Tuning a nanobody against an archaeal ACT domain protein

The target is an ACT domain-containing protein from a Euryarchaeota archaeon.

Target sequence: MSLLRGVVSLKQFEIFIKNRPGELARVAEALAANGINIVAIASERTRKPMIKIVTNDEQSTQSALSNGKFKFEEHELIVLELSDSPGELVKIARKLANRGLNVESIHILGRQDEYTRIGIVVDNIEKAKDALRL

Starting nanobody: EVQLVESGGGLVQPGGSLRLSCAASGFTFSSYSMSWVRQAPGKGLEWVSYIDGNLGILNYADSVKGRFTISRDNSKNTLYLQMNSLRAEDTASYYCARSRGFTLEFDVWGQGTLVTVSS

The two are predicted to dock like this:
């Protein structure tokens, strides 16, 4: 019997918004109307206004954003569980840097047991997965 | 002691629907991720769907996207799989399986429940 192995792949959605009040509410309302929870969220400055989110249901998110006629991009996340130790993130950052990889975003996804879960978007996902075999 | 028990399998016609349940006991259900994994007759294991402990993060195999919905009720220690628009190729034994974090490394399995999709 072969065992299933792997890490669950998650996505970040980058949603391009207009530089005006109410845009976050418009995105949040579209997600809520479809029963979608936001797990992590960050907004960017006005130079290229966008909201970066991680949700609990990427398939429903894709549908909700498409139906709401939002412009968005999807990026694969690498999910890591870090113990509460100062050196854990340094180890990850150095492994990526040694391979010439840039971290384009980081999200705190929450805690499970004694670990903090983070999601990162990198410029070369396959190379990063290889570099982070820890 | 640690147990996962599936139920809800049976015979259903193509295009039909079925809801599977997986009752968990003997561990803190909300601390573990859960998956549905299926095995068609004479085939290997195929991961179907995943849901994490308490964030509600979920995903699906491409073969079932749009047709199957995974959910859990941590207050009832129960995992669910709603299967719609069933096809003959969905015929399999369906297992619920427990893992830690965002891994698909399963340490506890149920006994399985048989789903047969046939005319």
């Amino acid at each position: 019997m072969s065992l299933l192995r792997g890490v669950v792949s998650l996505k970040q959605f980058e949603i391009f918004i207009k530089n005006r009040p109410g845009e976050l509410a418009r995105v949040a309302e579209a997600l809520a109307a479809n029963g979608i929870n936001i797990v992590a969220i960050a907004s960017e400055r006005t130079r290229k206004p966008m909201i970066k989110i991680v949700t609990n249901d990427e398939q429903s998110t894709q549908s909700a954003l498409s139906n709401g006629k939002f412009k968005f991009e999807e990026h694969e996340l690498i999910v890591l569980e870090l113990s509460d130790s100062p050196g854990e993130l340094v180890k990850i950052a150095r492994k990526l840097a040694n391979r010439g990889l840039n971290v384009e975003s980081i999200h705190i996804l929450g805690r499970q047991d004694e670990y903090t879960r983070i999601g990162i978007v990198v410029d070369n996902i396959e190379k990063a997965k290889d570099a982070l075999r820890l | 002691e640690v147990q996962l028990v599936e139920s809800g399998g049976g015979l259903v016609q193509p295009g039909g629907s079925l809801r599977l349940s997986c009752a968990a006991s003997g561990f803190t259900f909300s601390s573990y991720s859960m998956s549905w994994v299926r095995q068609a007759p004479g085939k290997g294991l195929e991961w179907v769907s995943y849901i994490d402990g308490n964030l509600g993060i979920l995903n699906y195999a491409d073969s079932v996207k749009g047709r199957f919905t995974i959910s859990r009720d941590n207050s009832k220690n129960t995992l669910y799989l709603q299967m719609n628009s069933l096809r003959a190729e969905d015929t399999a034994s369906y297992y619920c399986a427990r893992s830690r974090g965002f891994t698909l490394e399963f340490d506890v399995w149920g006994q399985g429940t048989l789903v047969t999709v046939s005319s």

All structures and binding effects described here are computed predictions that have not been tested at the bench.

1. What does Tyr50Leu + Asn54Thr do in the nanobody's CDR2? Result: Predicted binding is improved, and this mutant becomes the working design. Leu50 only grazes target Val8, where tyrosine rested, but the binder's Trp47 and Asn59 now close against that valine. Thr54 gives up a faint contact with target Gln112, and binder Gly56 loses its backbone hydrogen bond to target Asn56. The smaller leucine may let its neighbours settle in, though either substitution could be responsible.

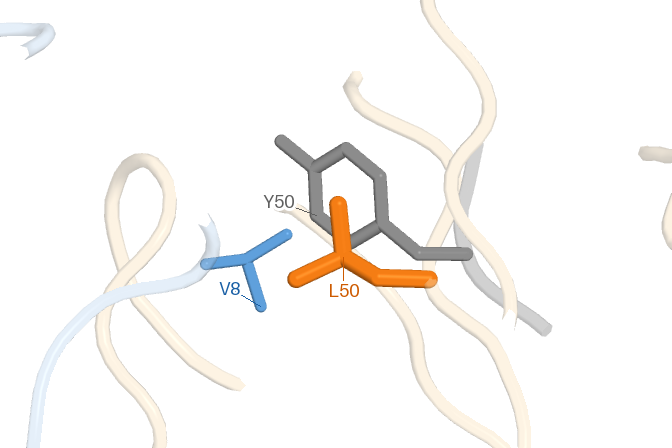
Tyr50Leu beside target Val8, with the old side chain in gray, the new one in orange and the target in blue. Only one of the repeated predictions is pictured each time, with dashes for its possible hydrogen bonds; the description keeps to bonds found in a majority of the models.

2. How does Leu50Tyr + Leu104Tyr fare? Result: Predicted binding is essentially unchanged, so both leucines stay. Tyr50 regains its contact with target Val8. In CDR3, Tyr104 keeps the backbone hydrogen bond to target Gly6 and also reaches target Leu4. The binder's framework shifts around that leucine, with Trp47 replacing Val37 and Leu45, so gains and losses may cancel.

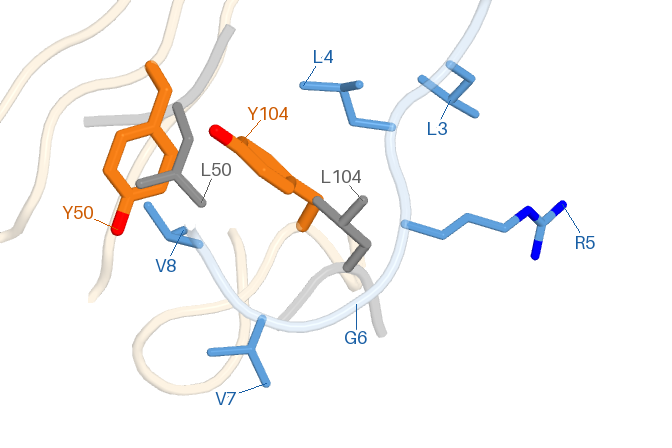
Leu50Tyr + Leu104Tyr along target residues Leu3 to Val8.

3. What follows from Gly56Met + Leu58Asn + Thr103Ser? Result: The mutant comes out ahead in the prediction, and all three substitutions are carried forward. Asn58, like the leucine before it, pairs its backbone with target Asn56 and lies against Asp57. Binder positions 56 and 103 still only brush the target, while Leu104 trades target Arg5 for Val7. A polar amide may suit the surroundings of an aspartate, but such similar contacts do not explain the gain.

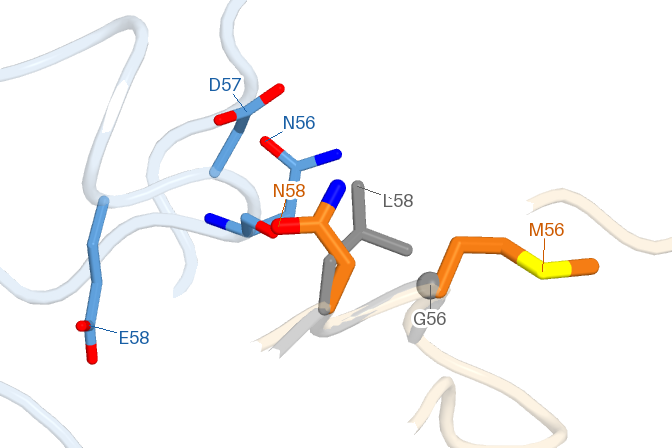
Leu58Asn and Gly56Met near target Asn56, Asp57 and Glu58.

4. What about Asn58Tyr + Phe102Tyr + Ser103Thr? Result: The modelled interaction gets weaker, and the mutant is set aside. Tyr58 leaves target Asn56 and Asp57 for Val8, Leu10 and Arg117. Tyr102 hydrogen-bonds to the backbone of target Val79 but loses phenylalanine's backbone pairing with Val8 and its contacts with Leu10 and Arg117. Binder Asn59 also loses its hydrogen bond to target Glu58. The new contacts probably cannot repay the lost backbone pairing.

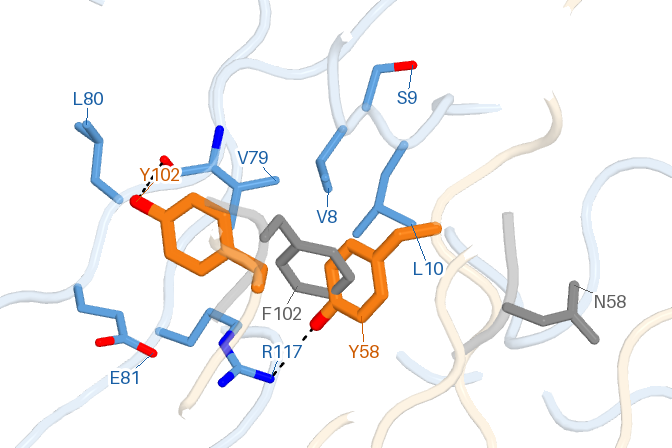
Phe102Tyr and Asn58Tyr among target Val8, Leu10, Val79, Glu81 and Arg117.

5. Where does Leu55His + Asn58Ile + Ser103Thr lead? Result: Predicted binding is sharply reduced, and the working design stands. His55 presses on target Val39, which leucine only skimmed, and Ile58 keeps the backbone bond to target Asn56 but loses Asp57. The bond from binder Asn59 to target Glu58 disappears again. A polar histidine against valine, or a branched isoleucine constraining the backbone, could be costly, but neither is tested alone.

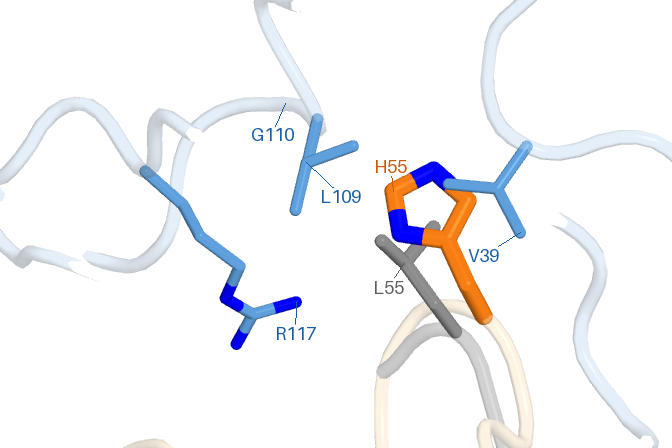
Leu55His with target Val39, Leu109, Gly110 and Arg117.

6. What does Ser31Arg do in CDR1? Result: The prediction stays about level, and serine is retained. Ser31 uses its backbone to hydrogen-bond with target Gln112. Arginine loses that bond and makes only glancing contact with target Gln112 and Asp113, which suggests that little depends on the bond.

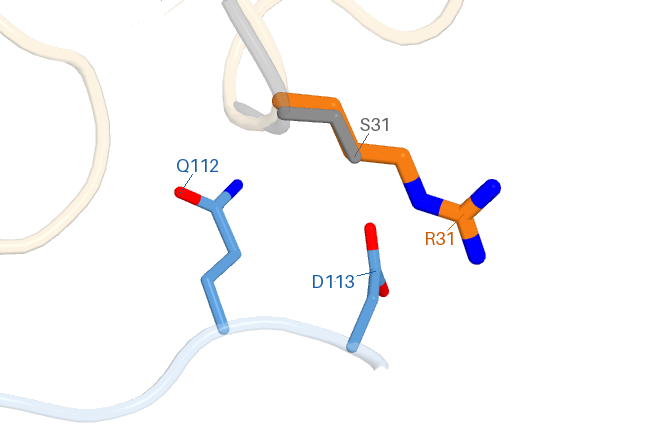
Ser31Arg next to target Gln112 and Asp113.

7. How does the interface respond to Ile57Gln? Result: This mutant is expected to be a much weaker binder, so isoleucine stays. Ile57 nestles against target Leu10, Val39 and Asn56, whereas glutamine loses Leu10. Binder Asn59 and Lys65 also let go of target Glu58 and Gln59, respectively. This lone substitution puts a polar amide at a hydrophobic patch, and the poor match seems to loosen the neighbouring contacts too.

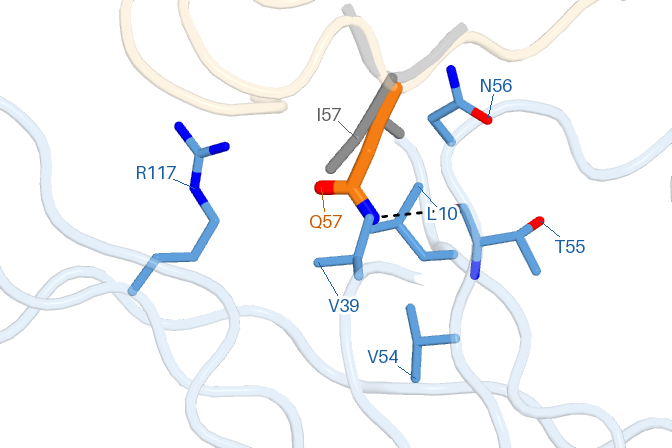
Ile57Gln amid target Leu10, Val39, Asn56 and nearby residues.

8. What happens with Asn59Lys? Result: The mutant is predicted to bind about equally well and is not adopted. Lysine preserves asparagine's contact with target Val8 and its hydrogen bond to the backbone of Ser9. It also reaches target Leu10 and turns the hydrogen bond with Glu58 into a salt bridge. Either side chain appears able to link these partners, with no evident bonus for charge.

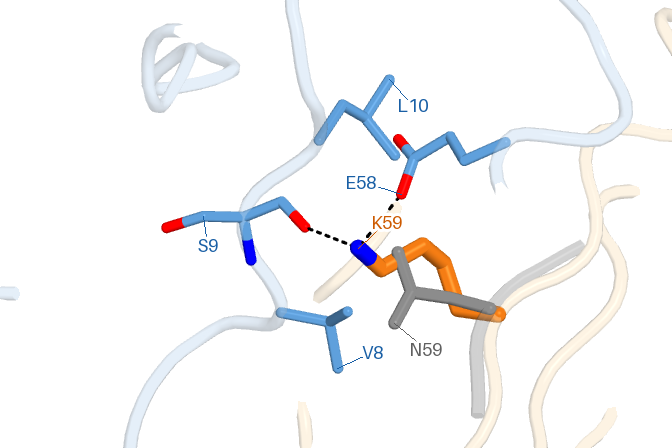
Asn59Lys with target Val8, Ser9, Leu10 and Glu58.

9. How does Gly101Leu + Phe102Met + Phe106Ser play out in CDR3? Result: It comes out behind in the prediction and is dropped. Leu101 gains contact with target Glu81. Met102 keeps the backbone pairing and hydrophobic partners of phenylalanine but loses target Arg117, and Ser106 no longer holds target Leu4. Losing aromatic surface is a plausible cause, although replacing a flexible glycine could also strain the loop.

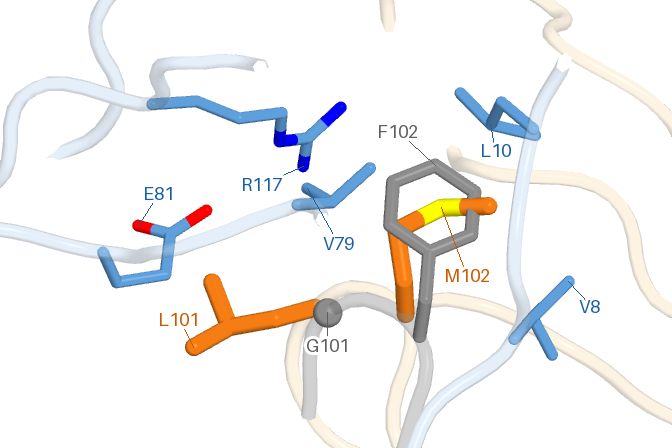
Phe102Met and Gly101Leu facing target Val8, Leu10, Val79, Glu81 and Arg117.

10. What comes of Ile57Gln + Leu104Tyr? Result: Predicted binding is greatly reduced, and neither substitution is kept. In the working design, Ile57 covers target Leu10 and Val39 while Leu104 runs along target Gly6 to Val8. The mutant cannot be placed reliably on the target, so its contacts are unknown. Gln57 is the likelier culprit, since it was damaging alone.

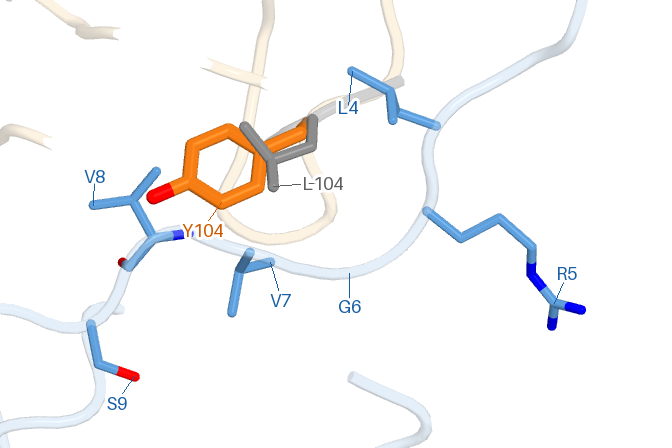
Leu104Tyr, overlaid on the working design's pose, beside target Leu4 to Ser9.

11. And Asn58Leu + Leu104Arg? Result: The modelled interaction gets far weaker, leaving the working design as it is. Leu58 makes the same contacts as asparagine. Arg104 retains the backbone bond to target Gly6 and the contact with Val8, but no longer fits closely against Gly6 and Val7. Since earlier working designs carried Leu58, suspicion falls on placing a charge along this largely nonpolar stretch, near target Arg5, though the pair cannot prove it.

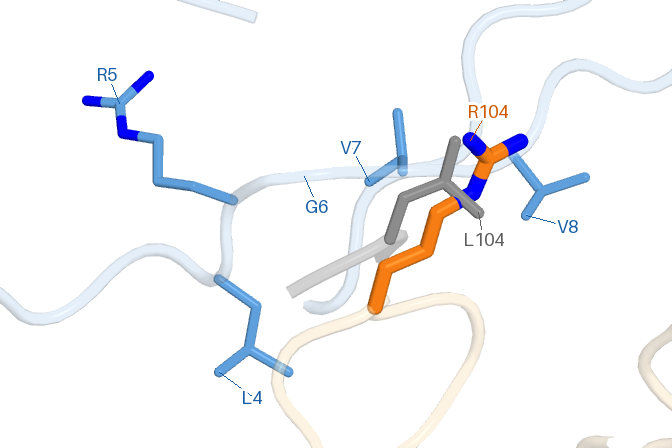
Leu104Arg alongside target Leu4, Arg5, Gly6, Val7 and Val8.

12. What is the effect of Glu105Tyr in CDR3? Result: Predicted binding hardly moves, and glutamate remains. Glu105 lightly touches target Leu4, while tyrosine leans on Met1 at the tip of the target chain. Binder Asn58 also adds a hydrogen bond to target Asp57. Chain ends are often mobile, so a contact there may be worth little.

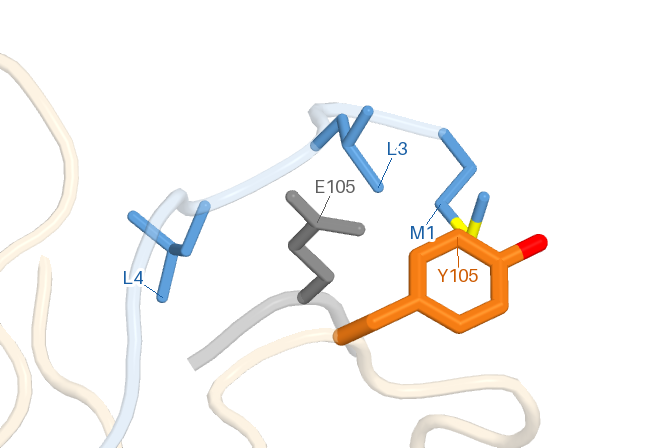
Glu105Tyr near target Met1, Leu3 and Leu4.

13. What does Ser33Val do in CDR1? Result: The mutant is predicted to bind better and becomes the working design. Serine had no consistent target contact, and valine only just reaches target Arg117. Elsewhere, binder Leu55 settles onto target Val39, binder Leu104 exchanges target Val7 for Leu4 and Arg5, and binder Phe102 eases off target Val8 while keeping its backbone bond. The benefit looks indirect, perhaps because valine supports the adjacent loops.

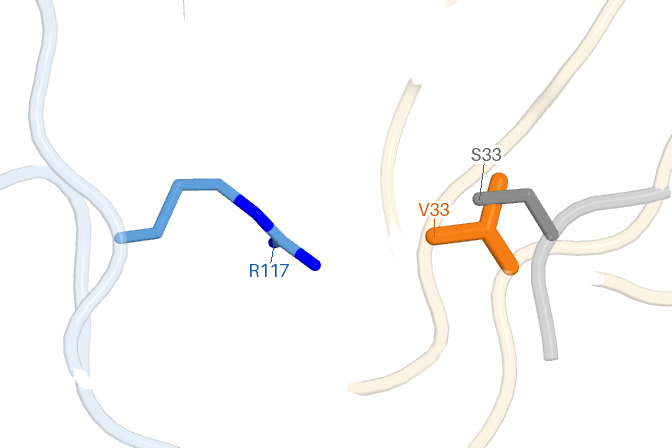
Ser33Val and target Arg117.

14. How does Gly101Asn + Glu105Arg compare? Result: The prediction is a near tie, so the working design is retained. Asn101 meets target Glu81 more fully than glycine did, while position 105 has no lasting target contact before or after. Binder Leu55 slips off target Val39, which may offset any gain.

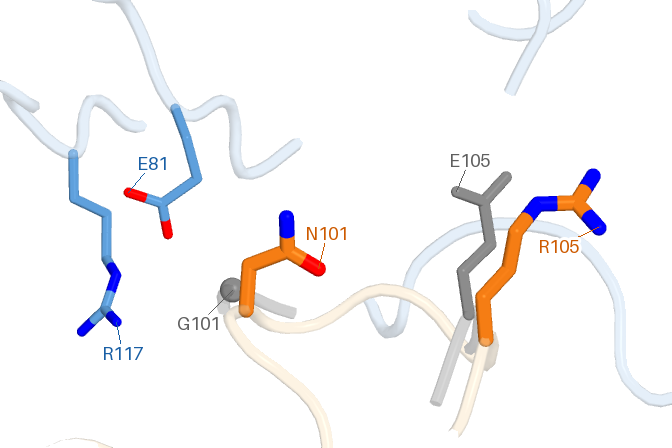
Gly101Asn + Glu105Arg with target Glu81 and Arg117.

15. What does Ser31Arg do with Val33 in place? Result: Predicted binding is again about unchanged, and serine stays. Here Ser31 merely grazes target Gln112 and Asp113, whereas arginine makes a backbone hydrogen bond to the first and a salt bridge to the second. Such charge pairs can gain little over contact with water, which may be why this one brings no clear advantage.

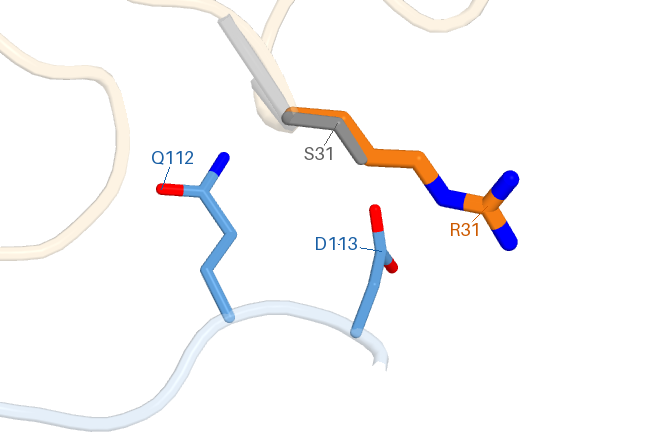
Ser31Arg in the Val33 background, beside target Gln112 and Asp113.

16. What does Leu50Tyr do by itself? Result: The mutant falls far behind in the prediction, and leucine is kept. Leu50 now rests on target Val8, and tyrosine additionally reaches Leu10 and hydrogen-bonds to the backbone of Ser9. However, binder Asn59 loses its contact with target Val8 and Leu10, and binder Gly66 loses its backbone bond to target Gln59. The ring may crowd Asn59 aside. Its cost seems to depend on context, since mutant 2 tolerated it alongside Tyr104.

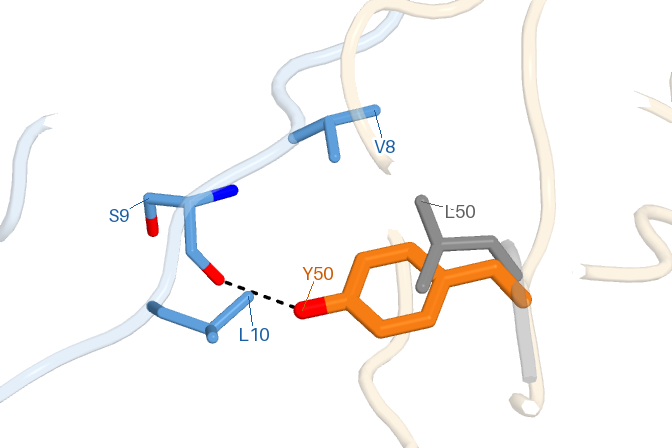
Leu50Tyr beside target Val8, Ser9 and Leu10.

The best design overall is mutant 13, which carries Ser33Val + Tyr50Leu + Asn54Thr + Gly56Met + Leu58Asn + Thr103Ser. It is predicted to bind far better than the starting nanobody, with moderate confidence in the modelled interface.

Final sequence: EVQLVESGGGLVQPGGSLRLSCAASGFTFSSYVMSWVRQAPGKGLEWVSLIDGTLMINNYADSVKGRFTISRDNSKNTLYLQMNSLRAEDTASYYCARSRGFSLEFDVWGQGTLVTVSS

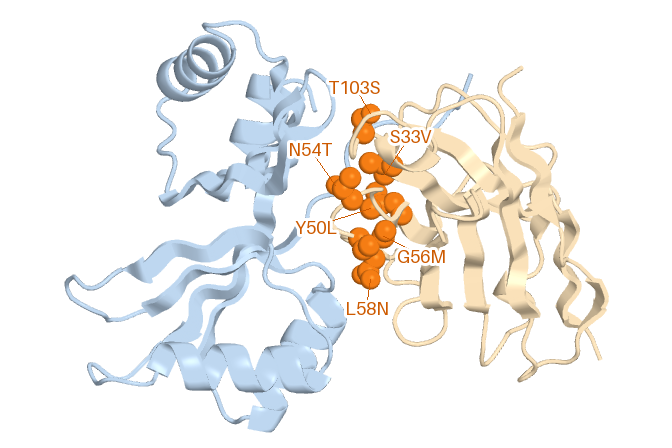
The whole final complex, with the target in pale blue, the binder in pale orange and the substituted side chains as orange spheres.

What does this target want from a binder? The predictions favor backbone pairing flanked by hydrophobic side chains. In CDR3, Phe102 and Leu104 pair with the backbone of target Val8 and Gly6, while Phe106 and framework Val37 and Leu45 gather around target Leu4. Phenylalanines at 102 and 106 and a large uncharged residue at 104 look preferable, though that evidence comes from combined substitutions.

In CDR2, the predictions favor hydrophobic Ile57 against target Leu10 and Val39, a residue at 58 that preserves backbone pairing with target Asn56, and asparagine or lysine at 59 to reach target Ser9 and Glu58. Leucine suits binder position 50, and valine suits 33. Binder Asp52 and Arg100 form salt bridges with target Arg117 and Asp113, but neither was varied.

The clearest things to avoid are glutamine at 57 and, in the final background, tyrosine at 50. Histidine at 55 and arginine at 104 are also suspect. Extra contacts from binder positions 31, 101 and 105 bring no clear predicted gain, so preserving the fit around target Leu4, Val8, Leu10 and Val39 appears to matter more than adding contacts at the edges.